Tuning a nanobody against a SnoaL-like protein

The target is a SnoaL-like domain-containing protein from Actinomycetes, and the binder is a 112-residue nanobody.

Target sequence: MARLERVEAELALQRLAHNYCVAADGRDLPLWRSVWASEAVWETSADPDYIFTGIDAICVAVQRQWETFPVMQHGTVNQVLDIGSGSATGRCDVIIHVQLPDGGWITGGGTYEDRYERSDSGWRIGRRRVTAAFDLGPLSEVRP

Starting nanobody: EVQLVESGGGLVQAGGSLRLSCVASGITEPLKVVAWYRQPPGNERDWVATIVDDEVRYADSVKGRFTVSRDNAKNTLYLQMNSLEPEDTATYYCWDYRRIIWGQGTLVTVSS

The site on the target includes an acidic loop from Ser45 to Tyr50, a helix carrying Arg64, Gln65 and Thr68 with Phe69 just beyond, a largely hydrophobic patch around Leu100 and Ile106 with Asp102 nearby, and the stretch from Ala133 to Pro138. Numbering runs sequentially along each chain and follows no antibody scheme.

All structures and binding effects here are computed, not measured. Each trial makes substitutions in the best nanobody so far, called the template, and is compared with it.

Trial 1. Problem: Would the nanobody bind better or worse after p.Val52Ala and p.Arg98Gln? Solution: Worse, by prediction. In CDR2, Val52 packs on target Gly137, whereas alanine only grazes target Ile106. In CDR3, Arg98 forms a salt bridge with target Asp135 and a hydrogen bond to the Phe134 backbone. Neutral glutamine trades both for packing on target Leu136. Either loss could be responsible, and the template stays.

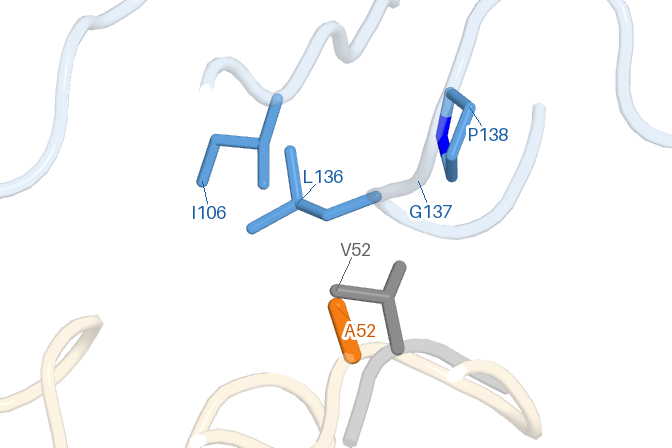
The p.Val52Ala substitution near target Ile106, Leu136, Gly137 and Pro138, with the old side chain gray, the new one orange and the target blue. Only one of the repeated predictions is pictured each time, with dashes for its possible hydrogen bonds; some don't hold up in repeat predictions, and the text doesn't count them.

Trial 2. Problem: Should p.Val52Ile and p.Ile100Tyr go into affinity maturation? Solution: No; predicted binding falls sharply. The binder's Ile100, in CDR3, normally rests on target Arg64, Gln65, Thr68 and Phe69. A tyrosine ring may be too bulky there, but the variant has no reliable pose to inspect, and position 52 changes too.

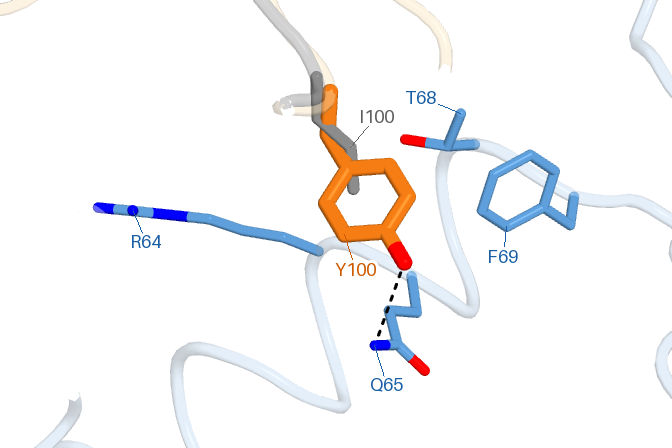
The p.Ile100Tyr substitution beside target Arg64, Gln65, Thr68 and Phe69.

Trial 3. Problem: Do p.Val56Lys and p.Ile100Leu make this a weaker binder? Solution: No, predicted binding is about the same. Position 56 in CDR2 makes no lasting contact with either side chain. The new leucine still packs on target Thr68 and Phe69 and makes a backbone hydrogen bond to Arg64. The pose shifts: binder Val33 moves from target Asp135 to Leu100, and binder Trp47 loses its hydrogen bond to target Asp102. The changes seem to cancel, so the template stays.

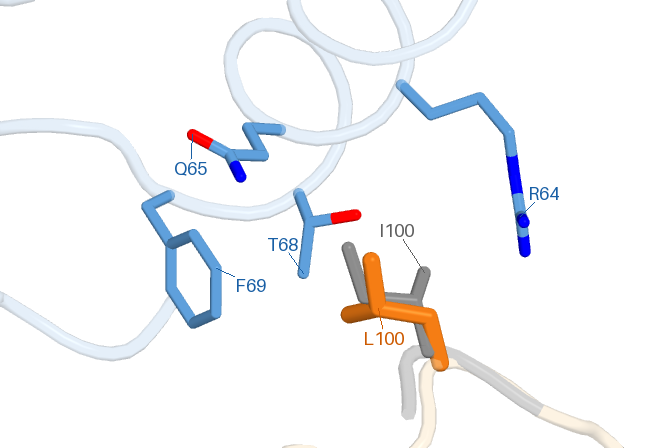
The p.Ile100Leu substitution beside target Arg64, Gln65, Thr68 and Phe69.

Trial 4. Problem: Do p.Lys32Tyr and p.Val33Leu, both in CDR1, reduce binding? Solution: Yes, they are predicted to reduce it. Lys32 donates a hydrogen bond to the backbone of target Asp135, while tyrosine merely packs on that residue. Leu33 lies on target Leu100 and Ile106 instead of Asp135, and binder Ile100 loses touch with target Thr68. The added hydrophobic contact apparently fails to cover the losses, and neither substitution is kept.

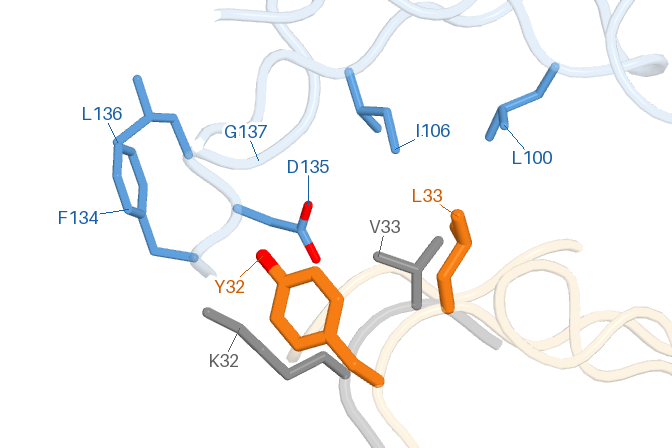
The p.Lys32Tyr and p.Val33Leu substitutions near target Leu100, Ile106 and Asp135.

Trial 5. Problem: How do p.Arg98Ser and p.Arg99Met change affinity? Solution: They probably lower it greatly, as modelling finds no dependable pose. In the template, Arg98 pairs with target Asp135, while Arg99 packs on target Tyr50 and bonds to it through the backbone. Stripping both positive charges from CDR3 plausibly suits this acidic site poorly, though the two effects cannot be separated.

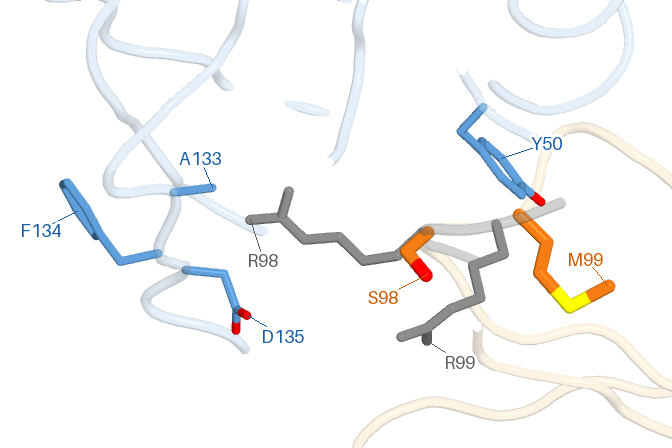
The p.Arg98Ser and p.Arg99Met substitutions near target Tyr50, Phe134 and Asp135.

Trial 6. Problem: Would p.Arg99Gln hurt the nanobody's grip? Solution: Yes, it is predicted to weaken it severely. With no trustworthy pose after this single substitution, Arg99 itself evidently matters. Glutamine could in principle keep the backbone hydrogen bond to target Tyr50, so the likely loss is arginine's long packing surface, its charge near the acidic loop, or both.

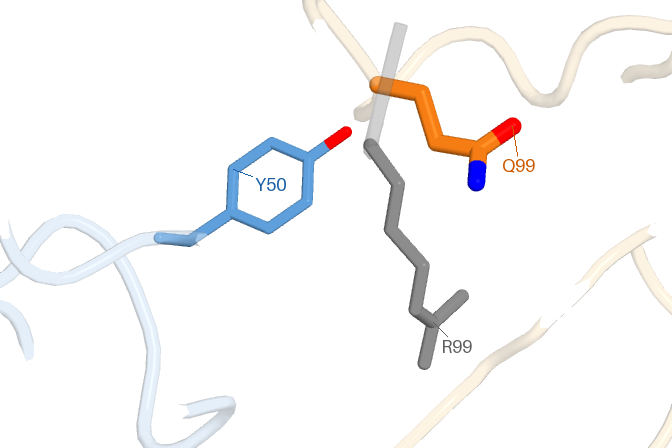
The p.Arg99Gln substitution beside target Tyr50.

Trial 7. Problem: Would the nanobody bind better or worse after p.Val52Ile alone? Solution: Neither; the prediction is similar. Isoleucine replaces valine's packing on target Gly137 with glancing contacts along Ile106, Leu136, Gly137 and Pro138. The extra carbon seems tolerated but adds nothing, so valine stays. This also points to p.Ile100Tyr as the main problem in trial 2.

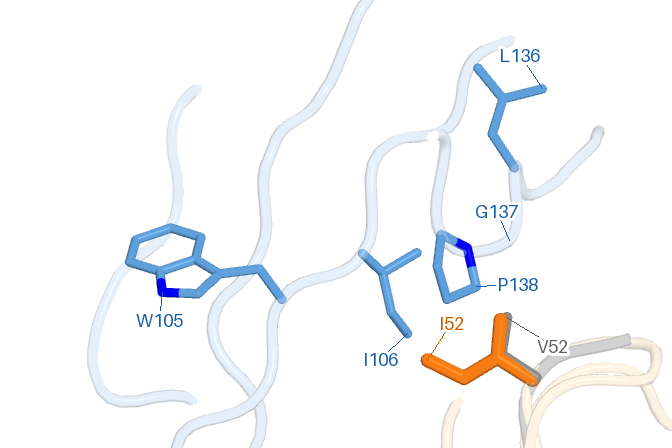
The p.Val52Ile substitution near target Ile106, Leu136, Gly137 and Pro138.

Trial 8. Problem: Should p.Lys32Asn and p.Trp95Ser go into affinity maturation? Solution: Yes; they are predicted to boost binding. Asn32 hydrogen-bonds to target Asp135, where lysine bonded to that residue's backbone. In CDR3, Ser95 gives up tryptophan's packing on target Thr68. Binder Val33 moves onto target Leu100, while binder Glu55 ends up near the like-charged target Glu141. Shedding the bulky ring may let the loops settle differently, but neither substitution can be credited alone. This pair enters the template.

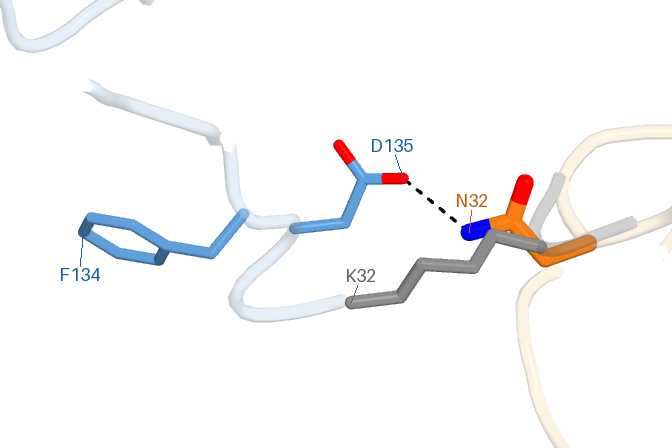
The p.Lys32Asn substitution beside target Phe134 and Asp135.

Trial 9. Problem: Do p.Val33Thr and p.Tyr97Gln make this a weaker binder? Solution: Yes, far weaker by prediction. In the new template, Val33 packs on target Leu100 and Ile106, and Tyr97 in CDR3 covers target Leu100 and Pro101. Both replacements put more polar groups against this greasy patch, which may explain why no convincing pose emerges.

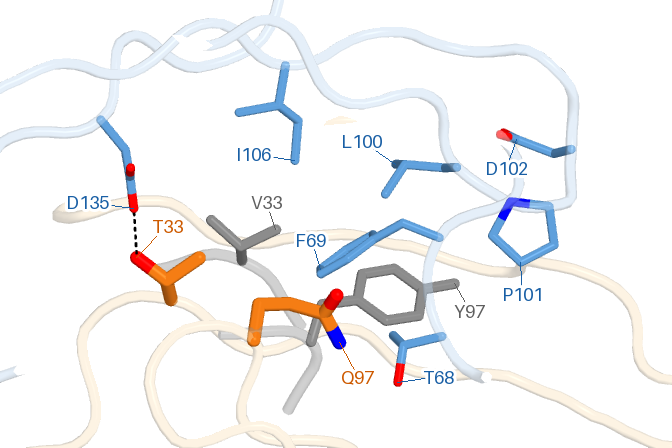
The p.Val33Thr and p.Tyr97Gln substitutions near target Leu100, Pro101 and Ile106.

Trial 10. Problem: Do p.Asn32Gly and p.Tyr97Phe reduce binding? Solution: Yes, the computed binding drops. Glycine loses the hydrogen bond to target Asp135 and hardly reaches it. Phenylalanine keeps the packing on target Leu100 and Pro101 and adds Thr68 and Phe69, while binder Thr28 gains hydrogen bonds to target Asp47. Those gains are not enough. The missing asparagine or tyrosine hydroxyl could be the cost, and both residues stay.

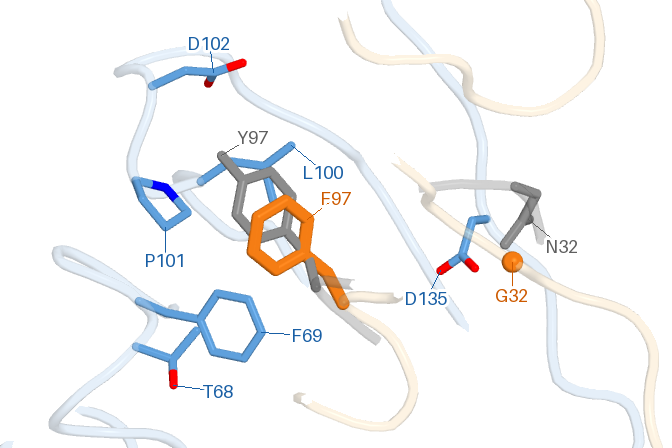
The p.Asn32Gly and p.Tyr97Phe substitutions near target Phe69, Leu100, Pro101 and Asp135.

Trial 11. Problem: How do p.Asn32Lys and p.Ile100Leu change affinity? Solution: They are predicted to lower it sharply. The restored lysine only brushes target Asp135, losing asparagine's hydrogen bond. Leucine keeps target Gln65, Thr68 and Phe69 but loses both packing and the backbone bond with Arg64. Binder Arg99 does gain a salt bridge to target Asp47. The contacts don't fully explain so large a drop, since the same two residues coexist harmlessly in trial 3, where Trp95 is still present.

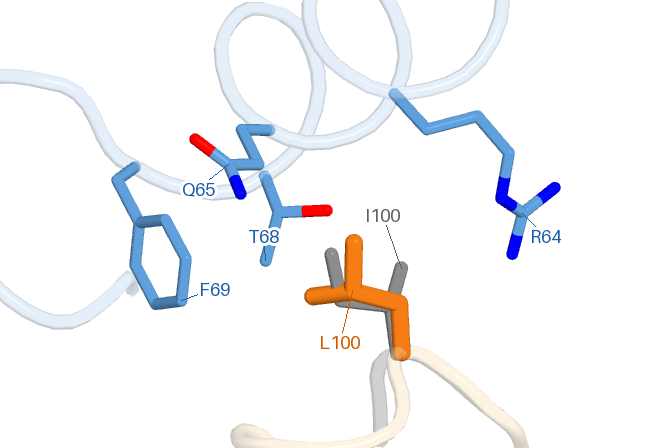
The p.Ile100Leu substitution against target Arg64, Gln65, Thr68 and Phe69.

Trial 12. Problem: Would p.Thr50Ile, in CDR2, hurt the nanobody's grip? Solution: Yes, it is expected to weaken it. Threonine's hydroxyl hydrogen-bonds to target Asp102, whereas isoleucine can only pack on Leu100, Pro101 and Asp102. The pose shifts, and the binder's framework Trp47 loses its own bond to Asp102. That carboxylate seems to need polar partners more than extra packing, so threonine stays.

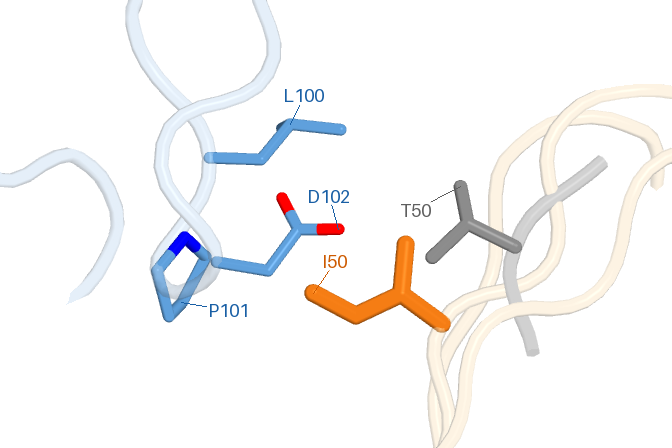
The p.Thr50Ile substitution beside target Leu100, Pro101 and Asp102.

Trial 13. Problem: Would the nanobody bind better or worse after p.Asn32His and p.Ile100Glu? Solution: Much worse, the prediction says, with no credible pose. Glutamate might look like a partner for target Arg64, but it puts a charge where isoleucine packs against Thr68 and Phe69. Histidine may also fail to reproduce asparagine's bond to target Asp135. Either could account for the result.

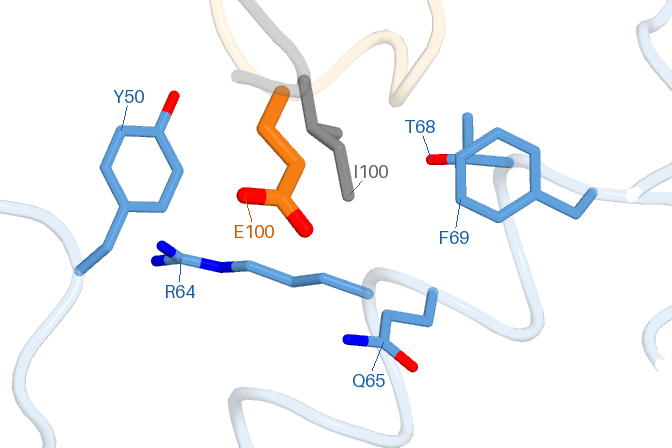
The p.Ile100Glu substitution near target Arg64, Gln65, Thr68 and Phe69.

Trial 14. Problem: Should p.Thr50Ser and p.Arg98His go into affinity maturation? Solution: No; they badly undermine predicted binding and leave the pose uncertain. Serine retains a hydroxyl that could serve target Asp102, though it lacks threonine's methyl. Histidine is shorter than arginine and mostly neutral, so it probably cannot maintain the salt bridge to target Asp135. That is the more obvious suspect, but it is not tested alone.

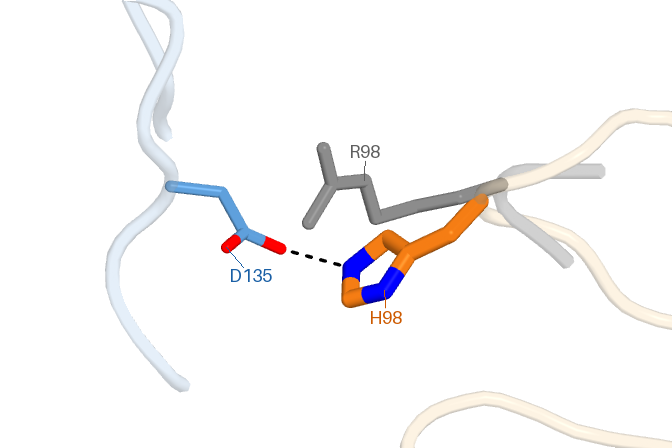
The p.Arg98His substitution beside target Asp135.

Trial 15. Problem: Do p.Arg99Ile and p.Ile101Phe make this a weaker binder? Solution: Yes, predicted binding is far weaker. In the template, Arg99 lies against target Tyr50, which its CDR3 neighbour Ile101 only skims. The hydrophobic replacements yield no reliable pose. Phenylalanine's share is unknown, but the result fits the other losses of Arg99 and suggests that greasy packing cannot stand in for it.

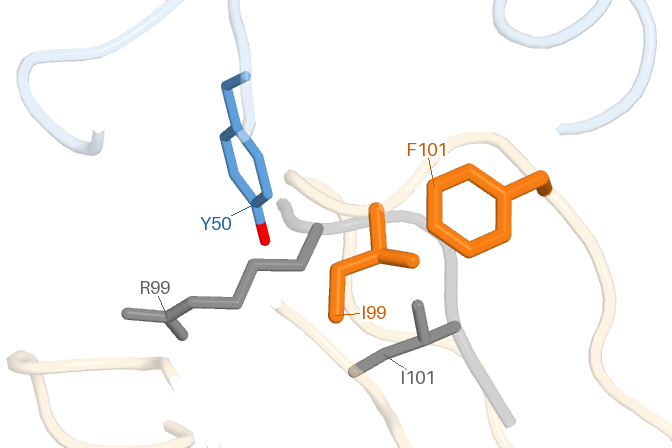
The p.Arg99Ile and p.Ile101Phe substitutions beside target Tyr50.

Trial 16. Problem: Does p.Glu55Thr, in CDR2, reduce binding? Solution: No, it is predicted to increase it. Glu55 packs on target Pro138 but sits close to the negative Glu141. Neutral threonine scarcely touches Pro138 and removes the repulsion, which probably outweighs the lost packing. Elsewhere, binder Thr28 gains hydrogen bonds to target Asp47. The substitution joins the template.

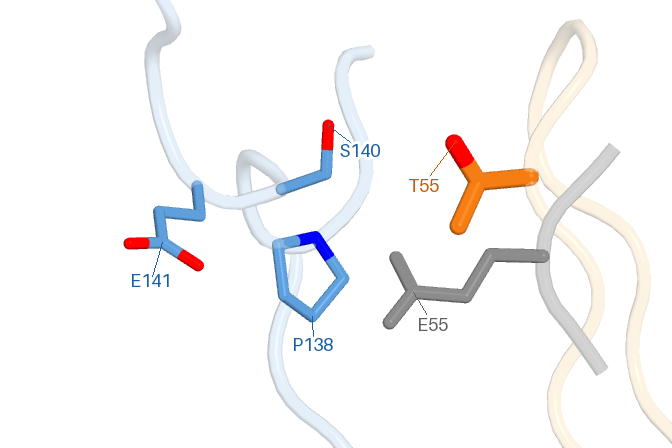
The p.Glu55Thr substitution near target Pro138, Ser140 and Glu141.

Trial 17. Problem: How do p.Thr28Tyr and p.Asn32Arg, both in CDR1, change affinity? Solution: They are predicted to raise it. Tyr28 gives up threonine's side-chain bonding to target Asp47 but keeps the backbone bond and packs along Ala46, Asp47 and Pro48. Asn32 by now only grazes target Asp135, whereas arginine forms a salt bridge with it and packs on Ala133 and Phe134. Binder Ile100 loses contact with target Phe69, but broader packing and the new charge pair plausibly more than compensate. Both are kept, with the credit shared.

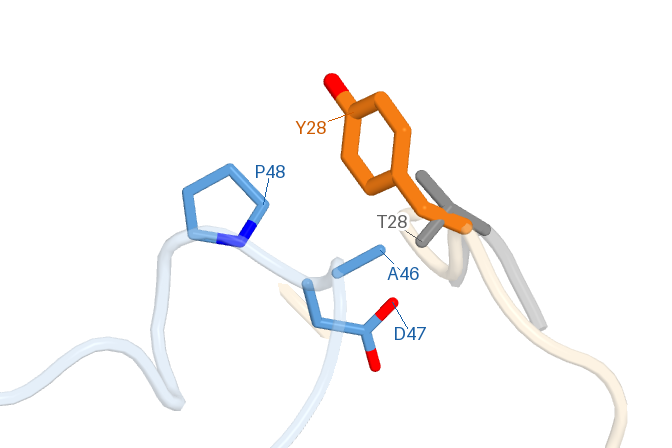
The p.Thr28Tyr substitution beside target Ala46, Asp47 and Pro48.

The best design overall carries p.Thr28Tyr, p.Lys32Arg, p.Glu55Thr and p.Trp95Ser relative to the start. It is predicted to bind far better than the starting nanobody, and its interface is modelled with confidence.

Final nanobody: EVQLVESGGGLVQAGGSLRLSCVASGIYEPLRVVAWYRQPPGNERDWVATIVDDTVRYADSVKGRFTVSRDNAKNTLYLQMNSLEPEDTATYYCSDYRRIIWGQGTLVTVSS

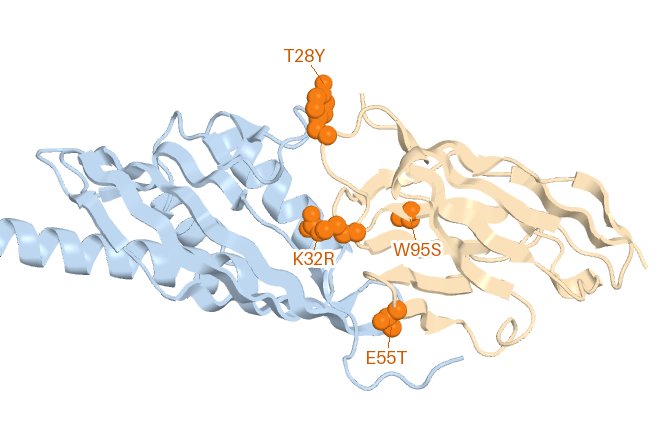
The whole final complex, with the target pale blue, the nanobody pale orange and the side chains that differ from the start as orange spheres.

So what does this target want? The predictions favor positive and hydrogen-bonding partners for its aspartates. In the final model, binder Arg32 and Arg98 both pair with target Asp135, and binder Arg99 pairs with target Asp47 while packing on Tyr50. Target Asp102 takes a salt bridge from binder Arg57 and hydrogen bonds from Trp47, Thr50 and Tyr97.

Between these polar anchors, the predictions favor well-fitted packing: binder Val33 and Tyr97 over the target's Leu100 patch, valine or isoleucine at 52, and isoleucine at 100 against the target helix. Tyrosine at 28 and serine at 95 belong to improved designs, though each arrives with a second substitution.

The clearest things to avoid, by these predictions, are replacing binder Arg99, losing the hydroxyl at 50, and putting a negative charge at 55 near target Glu141. Paired substitutions also argue against removing Arg98, making positions 33 and 97 more polar, or placing a bulky ring or an acid at 100.